The target was a bacterial DUF1499 domain-containing protein with the sequence: MMNILLAAFLLMSCTLERSEMLGIHNNKLSPCPSNPNCVCSDSHDEKHYIEPYRLKVEPHQGWEALKEVISSLPRTRIISVSSHYLHTEARSRIFRFVDDLEFQLRPQQRIIAVRSAARLGYYDFGVNRSRIEEIRHKLRIREVLQSAVESQ

The starting design was a helical minibinder of 91 residues: NLSPEELEEYFEEVREAIFDFIVFLGRYGGMALLLSEEKRKAYLEALFEMLPEAFEMFWEEAKRIVRRYLGGDDDEEVDEEVAKVIAEILF

Modelled complex:
Amino acid sequence: MMNILLAAFLLMSCTLERSEMLGIHNNKLSPCPSNPNCVCSDSHDEKHYIEPYRLKVEPHQGWEALKEVISSLPRTRIISVSSHYLHTEARSRIFRFVDDLEFQLRPQQRIIAVRSAARLGYYDFGVNRSRIEEIRHKLRIREVLQSAVESQ
Amino acid sequence: NLSPEELEEYFEEVREAIFDFIVFLGRYGGMALLLSEEKRKAYLEALFEMLPEAFEMFWEEAKRIVRRYLGGDDDEEVDEEVAKVIAEILF
Repeated sequence: MMNILLAAFLLMSCTLERSEMLGIHNNKLSPCPSNPNCVCSDSHDEKHYIEPYRLKVEPHQGWEALKEVISSLPRTRIISVSSHYLHTEARSRIFRFVDDLEFQLRPQQRIIAVRSAARLGYYDFGVNRSRIEEIRHKLRIREVLQSAVESQ
Repeated sequence: NLSPEELEEYFEEVREAIFDFIVFLGRYGGMALLLSEEKRKAYLEALFEMLPEAFEMFWEEAKRIVRRYLGGDDDEEVDEEVAKVIAEILF
């Protein structure tokens, strides 16, 4: 019982701070904090940087494919969606850790900017990076992304 | 009697459960690095008090996976199968 109260207190503090980072600010996704549990295509440092999804189809066709891929993922729930922004929660199997996935369609650049970040904790052992790459793979199967060769 | 595909799914689910427990340790254990020196010891003491419960949550999930794929009503038999599959994955 004491452990549950301590965990709830820590969760509340971390959740409130991380929720203010969600969303689009100055036309961009928020950069990652220092924790090694976040990747973002708008981050500047190698540790947190991840490539955006580079589209080879009409931008909104790629956007619809992304929503379909997200809907197929286990323990993943769309929280809000618009024509250019998508916020998704992914939860772990046992301990129900929440990671926030954010996607921003940028039609003029023909990309989908991406951010995946743990809400709580420190080390994620690459879970957030792996999740963005799993989604990238599924989008490539759907023929909506440039290949690594084409993107050069 | 599992098909080859069902056997691979079984091992993958157990691997995922093992990984989720490992990530739990990293996510909570690593938070000690974000705390001031005064708070760090108390935090680690609370974390160690949580470990038996976290292990039970992991073990119960592993049992659910074993039952789903292999069956079994006897808790002792299911516990043995969980121990076997975890050891096989880890070693």

The site centred on two stretches of the target. One ran from Ser92 to Asp99 and presented the hydrophobic Ile94, Phe95 and Phe97 between the charges of Arg93 and Asp99. The other ran from Leu120 to Val127 and included the aromatic loop residues Tyr122, Tyr123 and Phe125. The binder's first helix reached both stretches, while its second helix lay against target residues 93 to 95. All structures and outcomes here reflect how a computer model saw the interface, and none was measured in a laboratory.

Each mutant was built on the best design so far and judged against it. The first, Phe58Gln with Ile65Leu, was predicted to be very harmful. In the second helix, Phe58 had rested against target Ile94, while Ile65 only grazed target Arg93. The mutant could not be placed reliably on the target. A polar glutamine may have been a poor partner for Ile94, but the two substitutions were not separated.

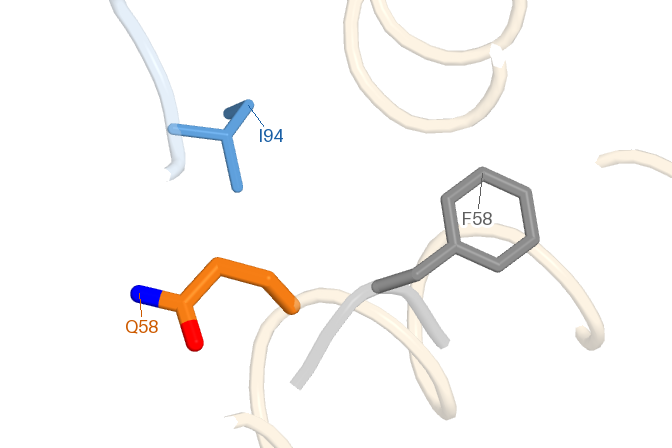
Phe58Gln beside target Ile94, with the old side chain in gray, the new one in orange and the target in blue. Each close-up shows one of several predicted models, with close polar atoms joined by dashes; the text follows the consensus of the predictions, so the two can differ.

Glu16Arg with Tyr28Trp, both in the first helix, was predicted to be neutral and was not kept. Glu16 had formed salt bridges with target Arg75 and Arg93, whereas arginine put a like charge near Arg93. Trp28 retained the tyrosine's contacts with target Phe97 and Leu120 and also reached target Leu11, so extra packing may have offset the poorer charge match.

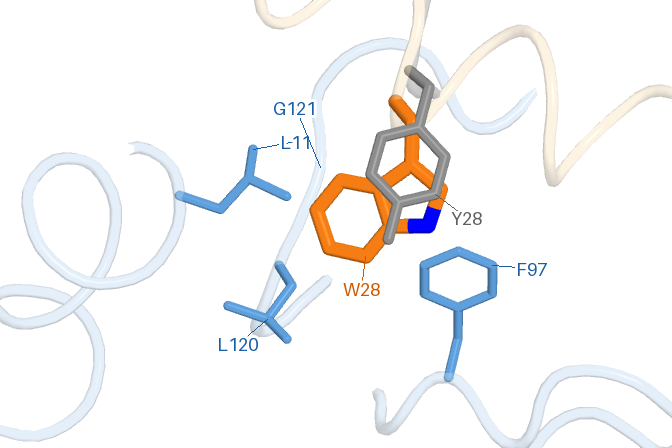
Tyr28Trp with target Leu11, Phe97, Leu120 and Gly121.

Pairing Glu13Leu with Glu16Arg was predicted to weaken binding. The salt bridges from both glutamates disappeared, and binder Asp20 lost hydrogen bonds to target Ser92 and the backbone of Arg93 and Ile94. This basic patch of the target seemed to need some negative charge opposite it on the first helix.

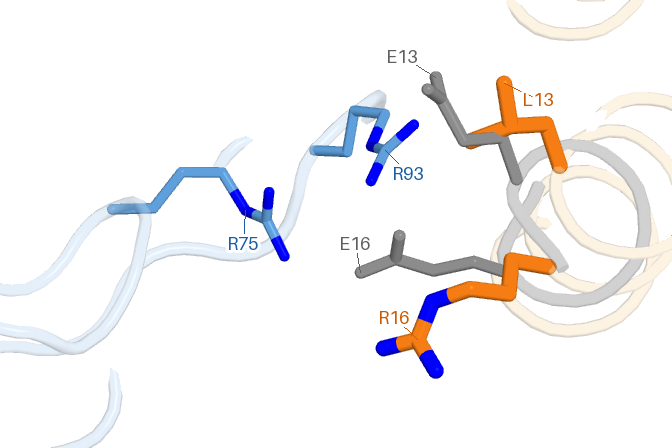
Glu13Leu and Glu16Arg with target Arg75 and Arg93.

With Val23Ser and Leu70Lys, the modelled interface improved, and both were carried forward. Val23 had leaned on target Phe125, whereas the smaller serine only brushed that ring and its neighbours. Position 70 made no lasting target contact in either form. Binder Tyr28 and Met50 gained contacts with target Leu10 and Leu6, respectively, while binder Phe19 lost target Phe125 and Val127. The binder may have settled differently, though neither substitution could be credited alone.

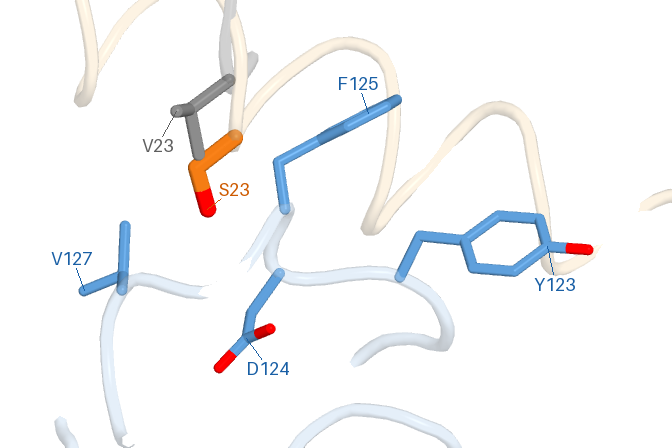
Val23Ser with target Tyr123, Asp124, Phe125 and Val127.

The combination of Glu16Leu and Met50Asn was predicted to be strongly deleterious. Leu16 gave up the salt bridges to target Arg75 and Arg93. Met50 had touched target Leu6 and Leu10, but asparagine kept only Leu6, adding a hydrogen bond to its backbone. Since an earlier mutant had tolerated losing Glu16, a polar side chain beside these leucines probably contributed to the decline.

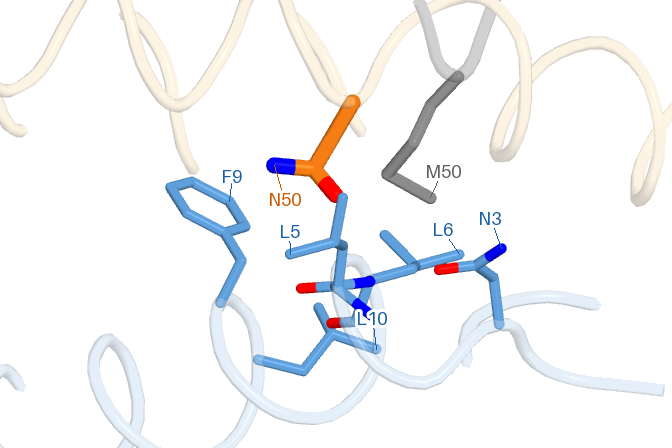
Met50Asn with target Asn3, Leu5, Leu6, Phe9 and Leu10.

Ala17Phe with Leu33Phe was predicted to weaken binding greatly. Ala17 had lain just within reach of target Arg93 and Ile94, and Leu33 had sat against target Tyr122. No dependable arrangement of the complex emerged. A large ring in place of alanine might have crowded the target loop, but there were no new contacts to confirm this.

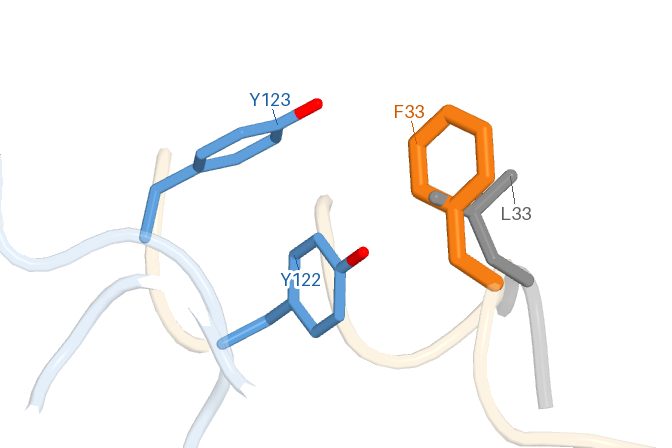
Leu33Phe with target Tyr122 and Tyr123.

When Phe24Arg and Glu61Tyr were introduced together, the modelled interface deteriorated sharply. Phe24 had nestled against target Phe95 and Phe97, and Glu61 had formed a salt bridge with target Arg93. The mutant's placement was uncertain. Putting a charge into an aromatic cluster and removing a partner for Arg93 were both plausible causes.

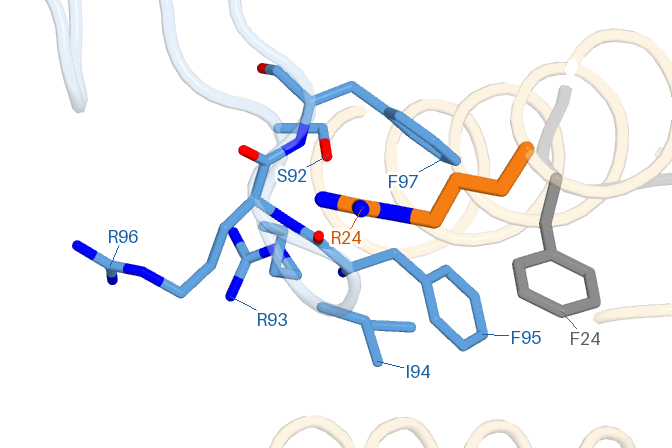
Phe24Arg, laid onto the earlier design's pose, with target residues Ser92 through Phe97.

Gly26Ser with Glu61Asp was predicted to be harmless, though it was not adopted. Ser26 preserved the main-chain hydrogen bond with target Tyr123 and added packing and a further hydrogen bond to that residue's backbone. The shorter Asp61 still formed the salt bridge with target Arg93 and touched target Ile94. Added contacts thus did not guarantee a better design.

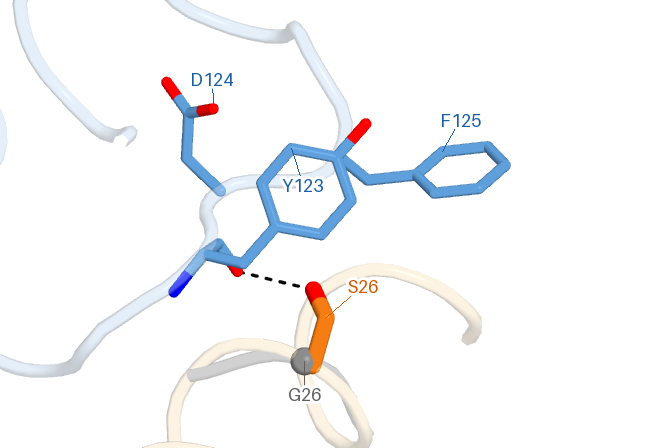
Gly26Ser with target Tyr123, Asp124 and Phe125.

Asp20Thr with Ser23Gly was predicted to be severely harmful. Asp20 had hydrogen-bonded to target Ser92 and to the backbone of Arg93, Ile94 and Phe95, and the mutant found no convincing position on the target. A carboxylate can gather several backbone NH groups in a way that threonine cannot, which probably mattered, although glycine may also have destabilized the helix.

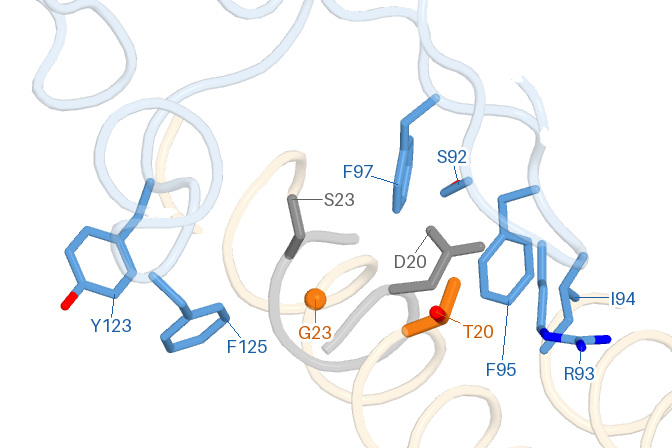
Asp20Thr and Ser23Gly with target Ser92 through Phe95, Phe97, Tyr123 and Phe125.

The single substitution Ile86Val was predicted to be neutral and was left behind. This third-helix position had no consistent contact with the target before or after. Binder Tyr28 and Met50 lost their respective contacts with target Leu10 and Leu6, at no apparent cost.

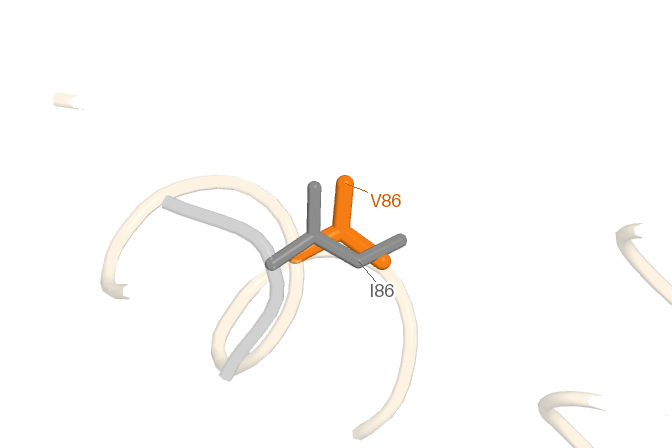
Ile86Val, with no target residue near enough to be drawn.

Phe19Met was predicted to strengthen binding and became part of the best design so far. By this stage Phe19 no longer engaged the target steadily, and methionine made only light contact with target Phe125 and Val127. A flexible side chain may have fitted more easily than a rigid ring, but these contacts explained little of the gain.

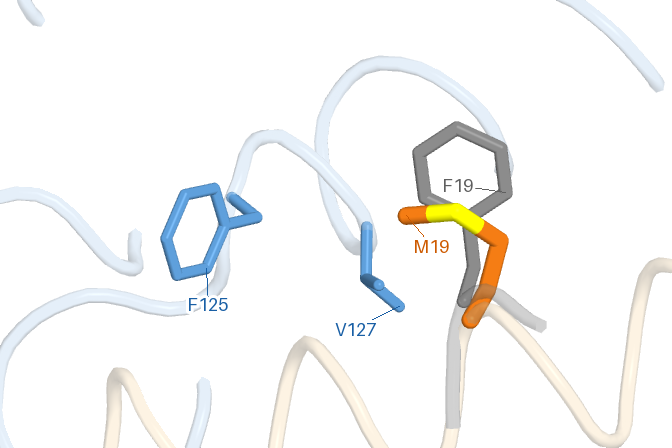
Phe19Met with target Phe125 and Val127.

With Arg27His, the modelled interface deteriorated badly. Histidine kept the packing against target Phe97 and Asp124 and the main-chain hydrogen bonds with target Tyr122 and Tyr123, and even added hydrogen bonds to that loop. However, the salt bridge to target Asp99 was gone, suggesting that a short, mostly uncharged ring could not replace arginine's reach and charge.

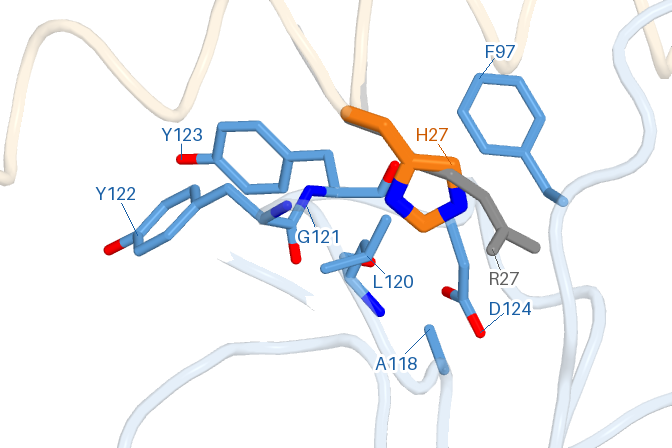
Arg27His with target Phe97, Ala118 and Leu120 through Asp124.

Phe24Leu was predicted to be deleterious. Leucine still touched target Phe95 and Phe97, so no lost partner accounted for the result. Presumably the larger, flat phenylalanine matched these two aromatic rings better than a branched aliphatic side chain did.

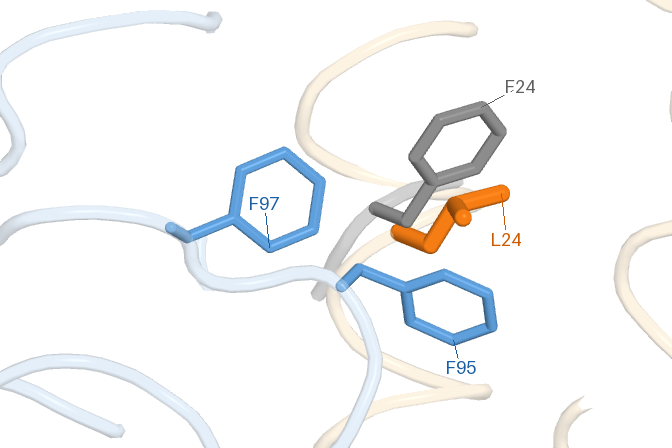
Phe24Leu with target Phe95 and Phe97.

Together, Ile22Phe and Ala54Val were predicted to be beneficial, and both were retained. Each enlarged a hydrophobic side chain while keeping its partner, target Phe125 for position 22 and target Phe95 for position 54. Binder Met19 now packed against Phe125, while binder Phe21 lost touch with Phe95. Fuller coverage of the target's rings was a reasonable explanation, but the share of each substitution was unknown.

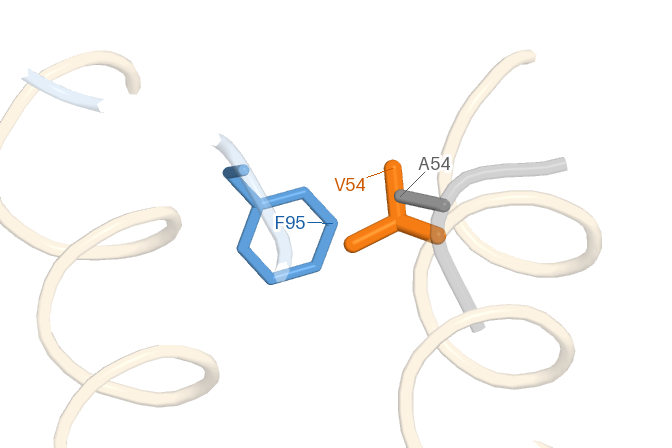
Ala54Val with target Phe95.

Arg27Ala was predicted to weaken binding substantially. Alanine maintained the main-chain hydrogen bonds and the contact with target Phe97, but lost target Asp124 and the salt bridge to Asp99. New contacts near the target's N terminus did not compensate. Histidine and alanine had both forfeited that salt bridge, which strengthened the inference that it was important.

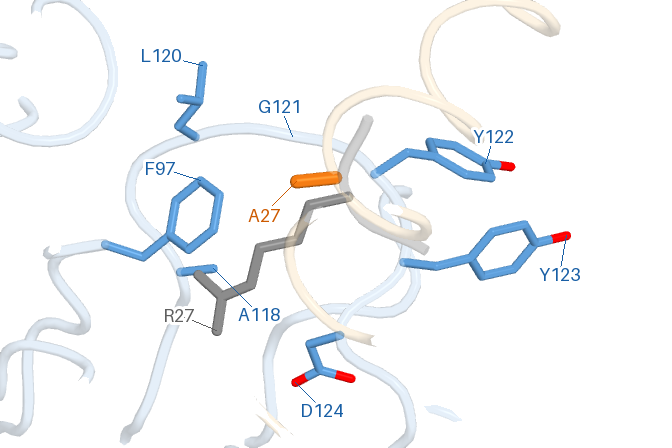
Arg27Ala with target Phe97, Ala118 and Leu120 through Asp124.

Leu33Phe with Ala46Phe left the modelled interface about as good as before, and neither was kept. Phe33 lay against target Tyr122 as leucine had. Phe46 reached target Leu5 and Phe9, where alanine had made no stable contact, yet the pair brought no net benefit. The tolerance of Phe33 here pointed to Ala17Phe as the likelier problem in the earlier pairing, although the surrounding design had since changed.

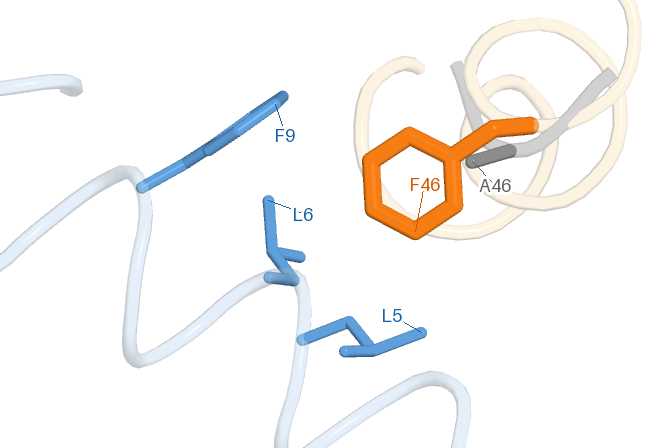
Ala46Phe with target Leu5, Leu6 and Phe9.

Asp20Asn with Phe58Tyr was predicted to be highly deleterious, and the binder could not be positioned with any certainty. Asparagine removed the charge from the side chain that had held the backbone of target Arg93 through Phe95, while tyrosine added a hydroxyl to the ring that had met target Ile94. Either could have been responsible, despite the small changes in shape.

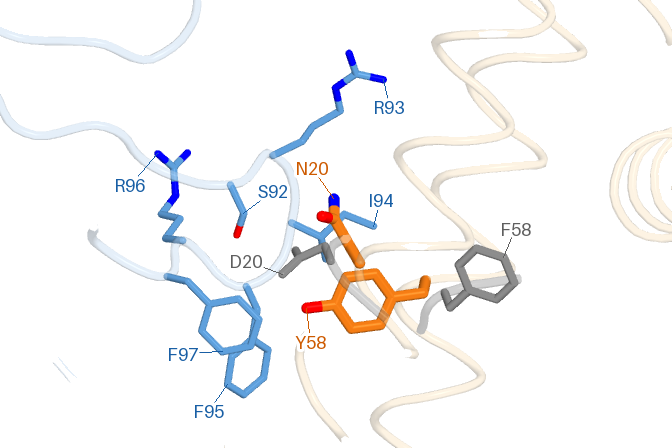
Asp20Asn and Phe58Tyr with target residues Ser92 through Phe97.

The best design overall carried Phe19Met, Ile22Phe, Val23Ser, Ala54Val and Leu70Lys. Its interface was modelled with confidence and was predicted to be far better than that of the start. Its sequence was: NLSPEELEEYFEEVREAIMDFFSFLGRYGGMALLLSEEKRKAYLEALFEMLPEVFEMFWEEAKRIVRRYKGGDDDEEVDEEVAKVIAEILF

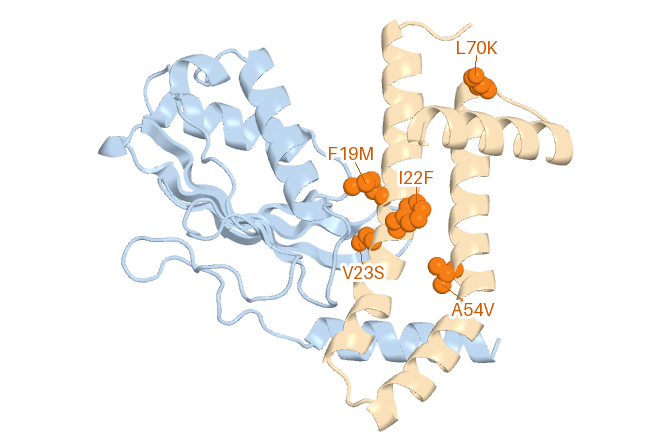
The final complex, with the target in pale blue, the binder in pale orange and the side chains that differ from the start as orange spheres.

The predictions favored a binder anchored by its first helix. The clearest requirements were a long, positive Arg27 to reach target Asp99 and an aromatic Phe24 against target Phe95 and Phe97. They also supported Asp20 at the backbone of the target's Arg93 loop, Phe58 against target Ile94 and a hydrophobic residue at position 50, although these were changed only in pairs. Acidic side chains at binder positions 13, 16 and 61 suited the target's arginines, with aspartate tolerated at 61.

Around this core, the predictions favored a flexible methionine at 19 and, as parts of paired substitutions, a small serine at 23 and larger hydrophobic residues at 22 and 54, facing target Phe125 and Phe95. They argued against shortening Arg27, replacing the ring at 24 or removing the acids at 13 and 16 together, and less certainly against neutralizing Asp20 or adding bulk at 17. Mutants that extended large aromatic side chains from 28 or 46 toward the target's N-terminal segment showed no predicted advantage.